# Reading a minibinder interface on a phage protein

A tryptophan dominates this interface. It extends from the first helix of a 63-residue minibinder into a largely hydrophobic patch on the target, a phage protein from Pseudomonadota.

Target sequence: MASRLIISIDPGLTGAIAALVDGAPGPVIDMPLQTVGESQEVDARAIALFIRASRDMNPGAAVSGVIERVRAMPPKRGPDGKEERKAGPQSSFNFGDHYGKAKAVFELLGVPYLRAEPASWKRWFGLTNQGKDAARLLAIQRFPSAADQLTRKKDNGRADALLIGLYGDSQLRGGA

Starting binder: MKWKDLSKADQWIVVIVVEVVKSGVLNKLSEDDKEYAFSFYGYNPDSPEDQKKLVKKVEEERK

Folding the sequences together gives this model.
């Protein structure tokens, strides 16, 4: 019976990439980045190398991707009807670009993938409306072998990537 | 530390980092991820000599 290799992506500049085999954690790293002018972008080459190395470490495994779905958020309006500050148009555009780049890597490498809705995977873990550290603390508990990489608040992207991957693995197996 | 003493996940991270070094994109990884992988061998990720040492050691120990 072939192993299941899941490559999971928490998109964006503060996101991460993880791999899981049969629901157990493999590596997790921060989102690789490249500098373009005075800004940063997701580095597609390093993502592709992560995936290829993961296939090489797991020959014969069935490979699937899971990426957290990104959507444009409409401007939020306050009680007075005026738009409240939220991510500006440029930030929203940049996030879409990072998301698109990550998806393109799966597509170019022929990796079938699903898009995990943020509300869905958070609900699946009982994390709806939880504090900002709840996912990381759960990931430490669920994945003790990865805990050394999850000890800091800035590691929340790594934790999300691991949980997104576990969620996606359950969905691909039919939720059993 | 020796390759065989690393966990499977840590071996895998080291393999990823080796491929990133060989492809010339090590500077795309976060400082924390570079330090995590190189520290298993006491190597400095900012040293081109230690980058070459990491690649050589891992490839020799893997076969």
């Amino acid at each position: 019976m072939a192993s299941r290799l899941i490559i999971s992506i928490d998109p964006g500049l503060t996101g991460a990439i993880a791999a899981l085999v049969d629901g157990a954690p493999g590596p997790v790293i921060d989102m690789p980045l490249q500098t373009v002018g005075e800004s940063q972008e997701v580095d597609a080459r390093a993502i592709a190398l992560f995936i290829r190395a993961s296939r090489d470490m797991n020959p014969g495994a069935a490979v699937s991707g899971v990426i957290e779905r990104v959507r444009a958020m409409p401007p939020k309006r306050g009680p007075d009807g005026k738009e409240e500050r939220k991510a500006g148009p440029q930030s929203s555009f940049n996030f879409g670009d990072h998301y698109g780049k990550a998806k393109a890597v799966f597509e170019l490498l022929g990796v079938p993938y699903l898009r995990a809705e943020p509300a869905s995977w958070k609900r699946w873990f009982g994390l709806t409306n939880q504090g900002k550290d709840a996912a990381r603390l759960l990931a430490i508990q669920r994945f003790p072998s990865a805990a050394d990489q999850l000890t800091r608040k800035k590691d929340n992207g790594r934790a999300d990537a691991l949980l997104i991957g576990l969620y996606g693995d359950s969905q691909l197996r039919g939720g059993a | 530390m020796k390759w065989k003493d690393l966990s499977k996940a840590d071996q895998w991270i080291v393999v990823i980092v080796v491929e990133v070094v060989k492809s010339g994109v090590l500077n795309k990884l976060s400082e924390d991820d570079k330090e995590y992988a190189f520290s298993f061998y006491g190597y400095n990720p900012d040293s081109p000599e230690d980058q070459k040492k990491l690649v050589k050691k891992v490839e020799e120990e893997r076969k």

Every structure and change in binding described here is computed rather than measured. Each round makes one or more swaps in the baseline, the best binder so far.

## Round 1: Y36D

Tyr36, on the binder's second helix, rests against target Gln149. The modeled complex suggests that Y36D greatly loosens binding versus the baseline.

The short aspartate hardly reaches Gln149. Lost contact may be the cause, perhaps worsened by placing a negative charge near target Asp148. The swap is dropped.

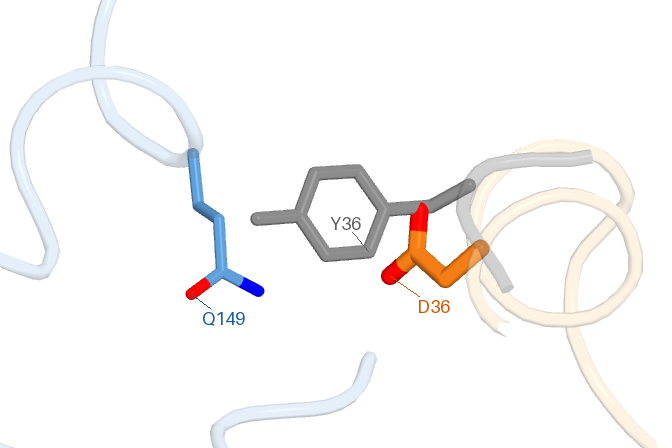
Y36D beside target Gln149, with the old side chain gray, the new one orange and the target blue. The close-ups each come from a single predicted structure, whose polar contacts are dashed; the description keeps to bonds found in a majority of the models.

## Round 2: L29Y, D33N, R62M

Binder Leu29 touches target Pro32, and binder Arg62 grazes target Met57. Binder Asp33 lies against target Ile29 and Asp30, hydrogen-bonds to the latter's backbone and forms a salt bridge with target Arg158. Carrying these swaps, the design is predicted to bind far more weakly than the baseline.

No reliable bound arrangement emerges, so contacts cannot show which swap is responsible. All are discarded.

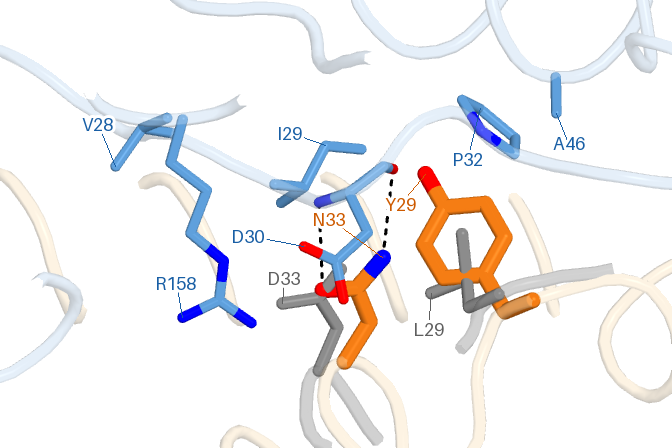
D33N and L29Y near target Ile29, Asp30, Pro32 and Arg158.

## Round 3: W12Y, S23N, D32E

Binder Trp12 nestles among target Leu5, Ala19, Val21, Gly26, Pro27, Met57 and Asn58, and hydrogen-bonds to Ser54. Binder Ser23 touches target Leu49, while binder Asp32 pairs with target Arg152 and Lys154. In silico, these swaps should sharply lower affinity.

The variant cannot be placed on the target with confidence and is dropped. Tyrosine may fill the tryptophan's patch poorly, but that swap is never tested alone.

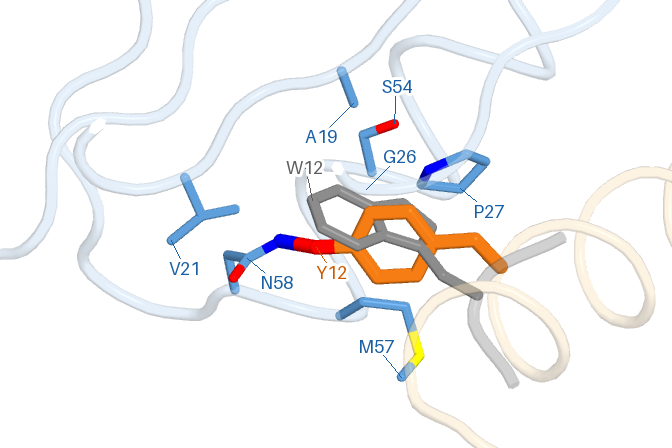
W12Y among target Ala19, Val21, Pro27, Ser54 and Met57.

## Round 4: A9H, E19A, V20F

On the binder's first helix, Ala9 touches target Gly26, Glu19 skims target Leu49 and Ala53, and Val20 meets Leu49. Think of this trio as a large downgrade to predicted binding.

His9 hydrogen-bonds to the target's Gly26 backbone and Gln149. Phe20 spreads onto target Pro32 and Ala46, while binder Leu29 loses Pro32. The ring may crowd the binder's loop, though no swap is isolated. New contacts alone do not make a better design, and the baseline stands.

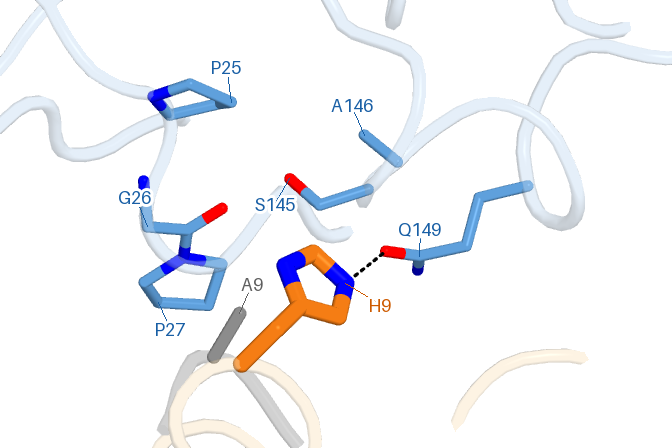
A9H near target Gly26, Ala146 and Gln149.

## Round 5: D32N

Binder Asp32 forms salt bridges with target Arg152 and Lys154 but sits near the like charge of target Asp30. Relative to the baseline, D32N is expected to bind about the same.

Asn32 touches and hydrogen-bonds to Arg152. Removing the charge plausibly gives up attraction and repulsion in similar measure. Asp32 stays.

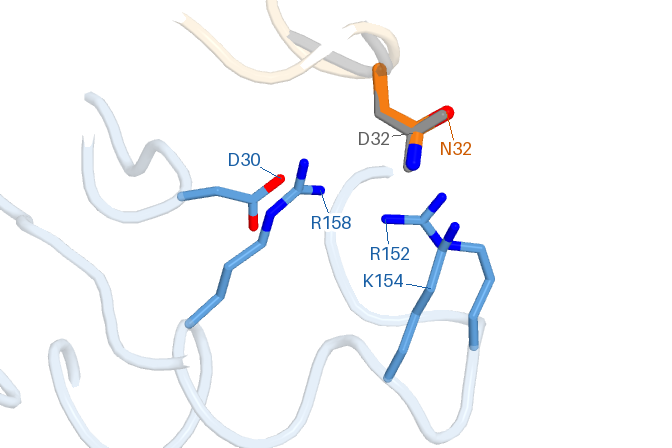
D32N with target Asp30, Arg152, Lys154 and Arg158.

## Round 6: D33E

Binder Asp33 links the target's Asp30 backbone and Arg158. The modeled complex suggests that D33E loosens binding greatly.

Glu33 keeps both links but no longer nestles against Asp30, and binder Asp32 trades target Lys154 for Arg158. The extra methylene may unsettle this charged cluster, although the contacts only partly explain so large a loss. The swap is rejected.

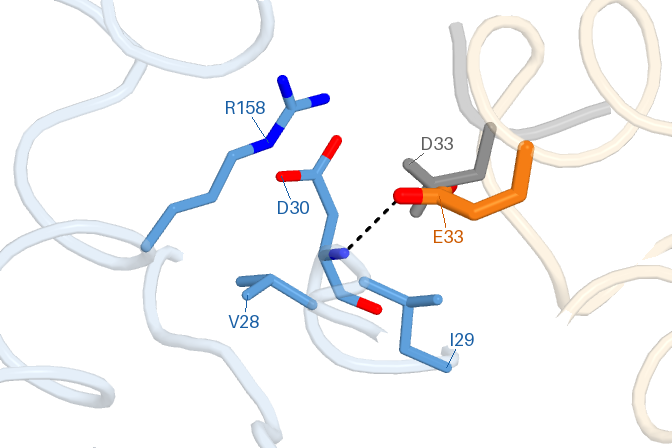
D33E beside target Ile29, Asp30 and Arg158.

## Round 7: D33F

The same aspartate, with its hydrogen bond and salt bridge, now gives way to an aromatic ring. Carrying D33F, the design is predicted to be a weaker binder than the baseline.

Phe33 lies on target Pro27 and Ile29 without either polar link, and binder Lys28 loses its backbone hydrogen bond to target Leu33. Hydrophobic contact may repay only part of these losses. Asp33 stays.

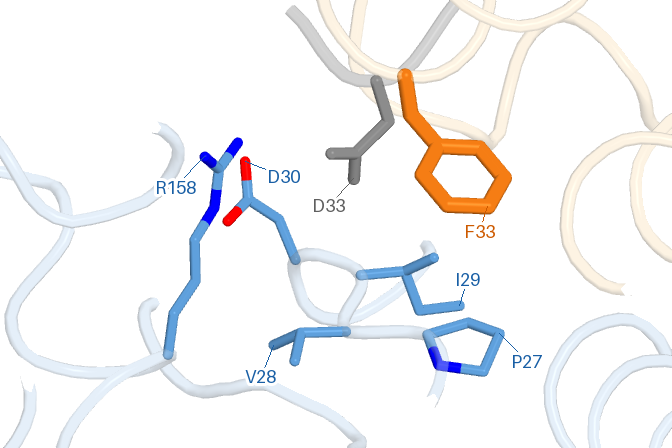
D33F near target Pro27, Ile29, Asp30 and Arg158.

## Round 8: K28S

Lys28, in the binder's loop, shares a backbone hydrogen bond with target Leu33, touches target Gln34 and Asp43, and lies near the target's positive Arg45. In silico, K28S should raise affinity.

Ser28 keeps the backbone pairing, adds hydrogen bonds to the Leu33 backbone and Asp43, and touches target Pro32. Binder Val25 now meets Arg45. The small hydroxyl probably secures the loop while removing repulsion between positive charges. This design becomes the baseline.

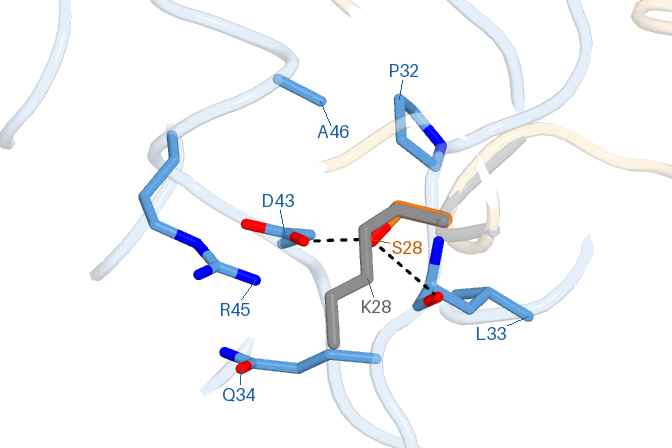
K28S among target Pro32, Leu33, Asp43 and Arg45.

## Round 9: A9R, I13T, K56E

Binder Ala9 and Ile13 touch target Gly26 and Pro27 respectively, while binder Lys56 makes no lasting contact with the target. Think of these swaps as an upgrade to predicted binding.

Arg9 hydrogen-bonds to target Gln149 and the backbones of target Gly26 and Ser145, and lies against target Ala146. Thr13 still touches Pro27, and Glu56 stays off the interface. Arginine's reach and multiple hydrogen-bond donors offer a plausible explanation, but the gain belongs to the set. All three enter the baseline.

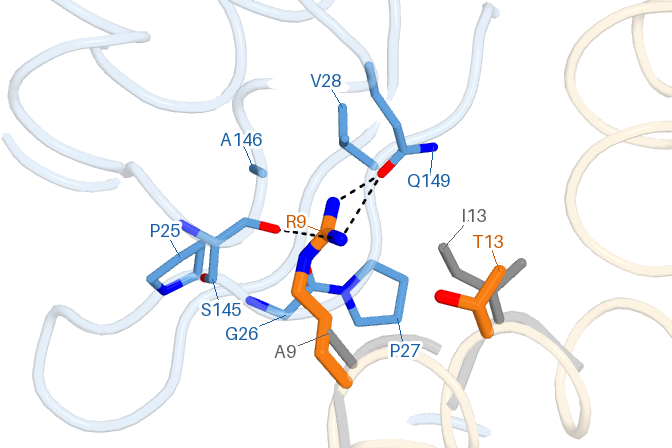
A9R and I13T near target Gly26, Pro27, Ser145 and Gln149.

## Round 10: D33Y

Binder Asp33 still engages the target's Ile29, Asp30 backbone and Arg158. Relative to the new baseline, D33Y is expected to bind about equally well.

Tyr33 retains only the Ile29 contact, while binder Lys8 picks up target Met57 and Asn58. Relief from Asp30's charge may offset the lost bonds. Phenylalanine offers that relief too and fares worse, but on a different baseline, so the hydroxyl cannot be credited. Asp33 remains.

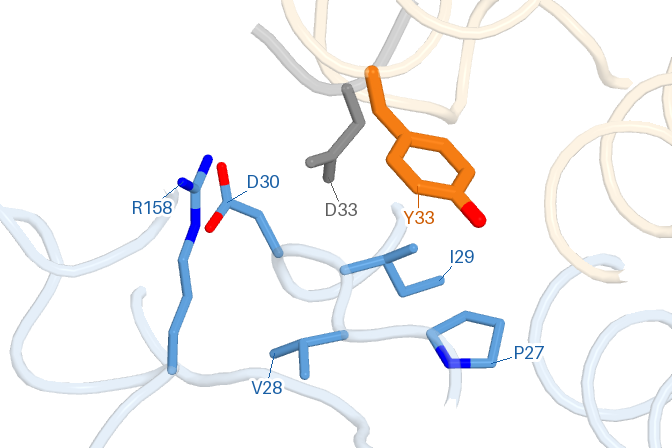
D33Y beside target Ile29, Asp30 and Arg158.

## Round 11: K8Y, I16F, E19D

Binder Lys8 has no regular target partner, binder Ile16 sits on target Pro27 and Phe50, and binder Glu19 brushes target Leu49 and Ala53. The modeled complex suggests that these swaps leave binding essentially unchanged.

Tyr8 hydrogen-bonds to the target's Met57 backbone and Asn58, and Phe16 meets target Ile29, Leu49 and Phe50. Asp19, however, approaches the like charge of target Asp56. Gains and losses may cancel, and none of the swaps is kept.

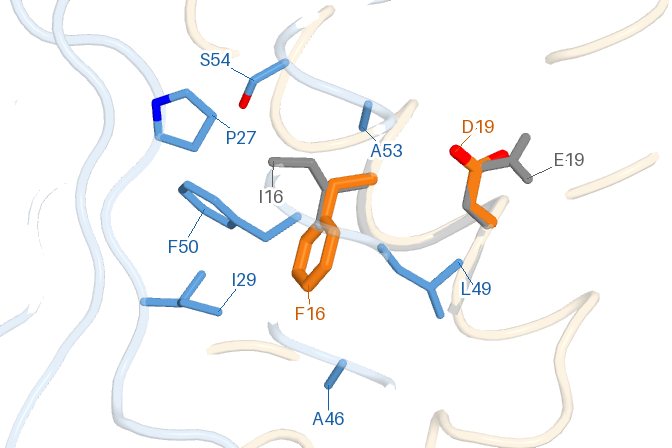
I16F and E19D near target Pro27, Ile29, Leu49, Phe50 and Ala53.

## Round 12: Y36K

Binder Tyr36 leans on target Gln149. Carrying Y36K, the binder is predicted to be about as strong as the baseline.

Lys36 hydrogen-bonds to Gln149, although the salt bridges to target Lys154 and Arg158 disappear. Unlike aspartate, lysine is long and positive, which may be why it is tolerated. Tyr36 stays.

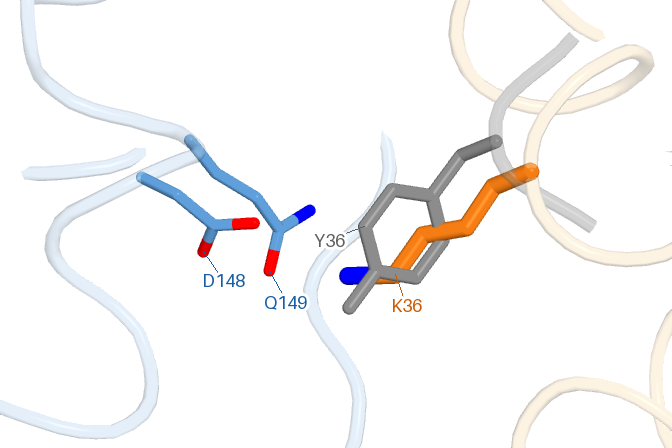
Y36K beside target Asp148 and Gln149.

## Round 13: I16R, D32N, D33L

Binder Ile16 covers target Pro27 and Phe50, while binder Asp32 and Asp33 pair with target Arg152, Lys154 and Arg158. In silico, this combination should lower affinity drastically.

No dependable complex emerges, and the set is dropped. D32N alone is neutral on the earlier baseline, so suspicion falls on the others, perhaps arginine's charge on a hydrophobic surface.

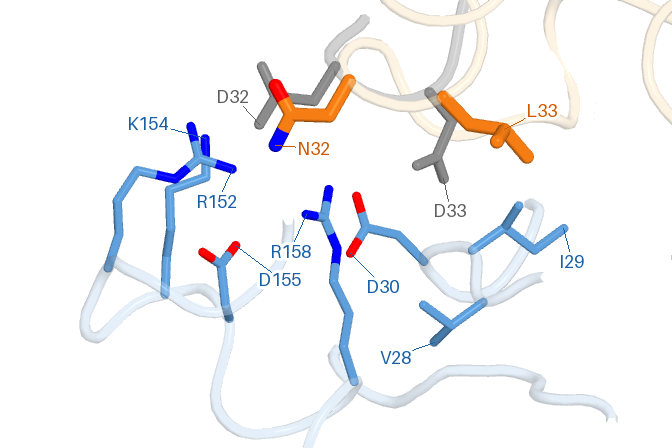
D32N and D33L, laid onto the earlier design's pose, near target Asp30, Arg152, Lys154 and Arg158.

## Round 14: T13H

Binder Thr13 touches target Pro27. Think of T13H as a neutral swap for predicted binding.

His13 keeps that contact, suggesting that the position accepts varied shapes. Binder Asp33 loses its salt bridge to target Arg158 without evident cost. Thr13 is retained.

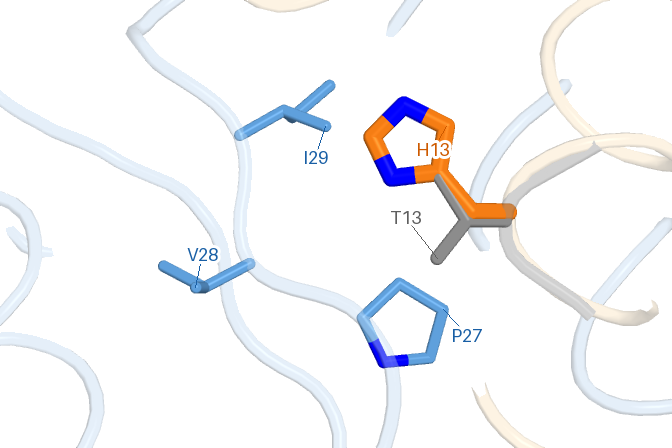
T13H beside target Pro27, Val28 and Ile29.

## Round 15: V20A

Binder Val20 rests on target Leu49. Relative to the baseline, V20A is expected to bind much the same.

Ala20 still reaches Leu49, so valine's extra bulk appears dispensable. The baseline is unchanged.

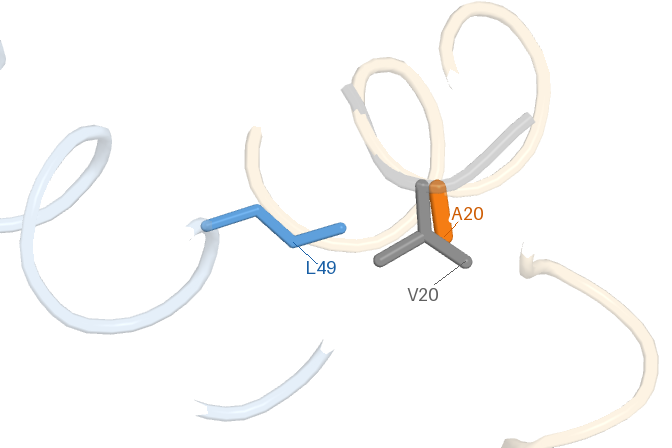
V20A beside target Leu49.

## Round 16: V15I

Binder Val15 lies against target Met57. The modeled complex suggests that V15I does not appreciably change binding.

Ile15 meets the same methionine, and its extra carbon apparently finds nothing more to cover. Val15 stays.

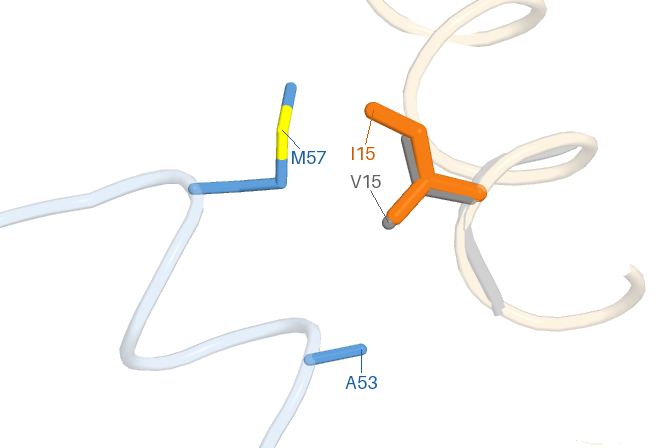
V15I near target Ala53 and Met57.

## What this target wants

The best design carries A9R, I13T, K28S and K56E. Its interface is modeled with confidence, and it is predicted to bind far better than the start.

Final binder: MKWKDLSKRDQWTVVIVVEVVKSGVLNSLSEDDKEYAFSFYGYNPDSPEDQKKLVEKVEEERK

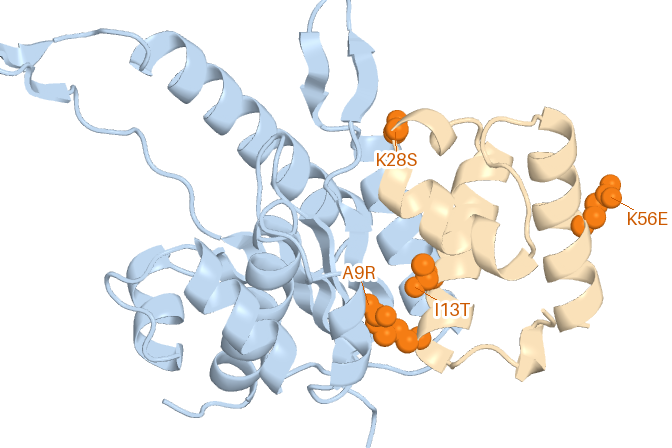
The final complex, with the target pale blue, the binder pale orange and side chains that differ from the start as orange spheres.

The predictions favor a hydrophobic first helix, with binder Trp12 in the patch around target Val21 and Met57, and binder Ile16 over target Pro27 and Phe50. Neither is varied alone, so their importance is inferred. Binder positions 13, 15 and 20 tolerate histidine, isoleucine and alanine respectively.

Around that core, they favor hydrogen bonds to the target's backbone. Serine at binder position 28 is the clearest case, and arginine at position 9 is supported as part of a set. Position 36 seems to need a side chain long enough to reach target Gln149. Position 32 accepts aspartate or asparagine, and nothing tried at 33 beats aspartate, although tyrosine matches it and its salt bridge appears dispensable.

The predictions disfavor aspartate at binder position 36 and glutamate or phenylalanine at 33. More tentatively, since these swaps come in combinations, they argue against a smaller ring at 12, a positive charge at 16 and a bulky ring at 20.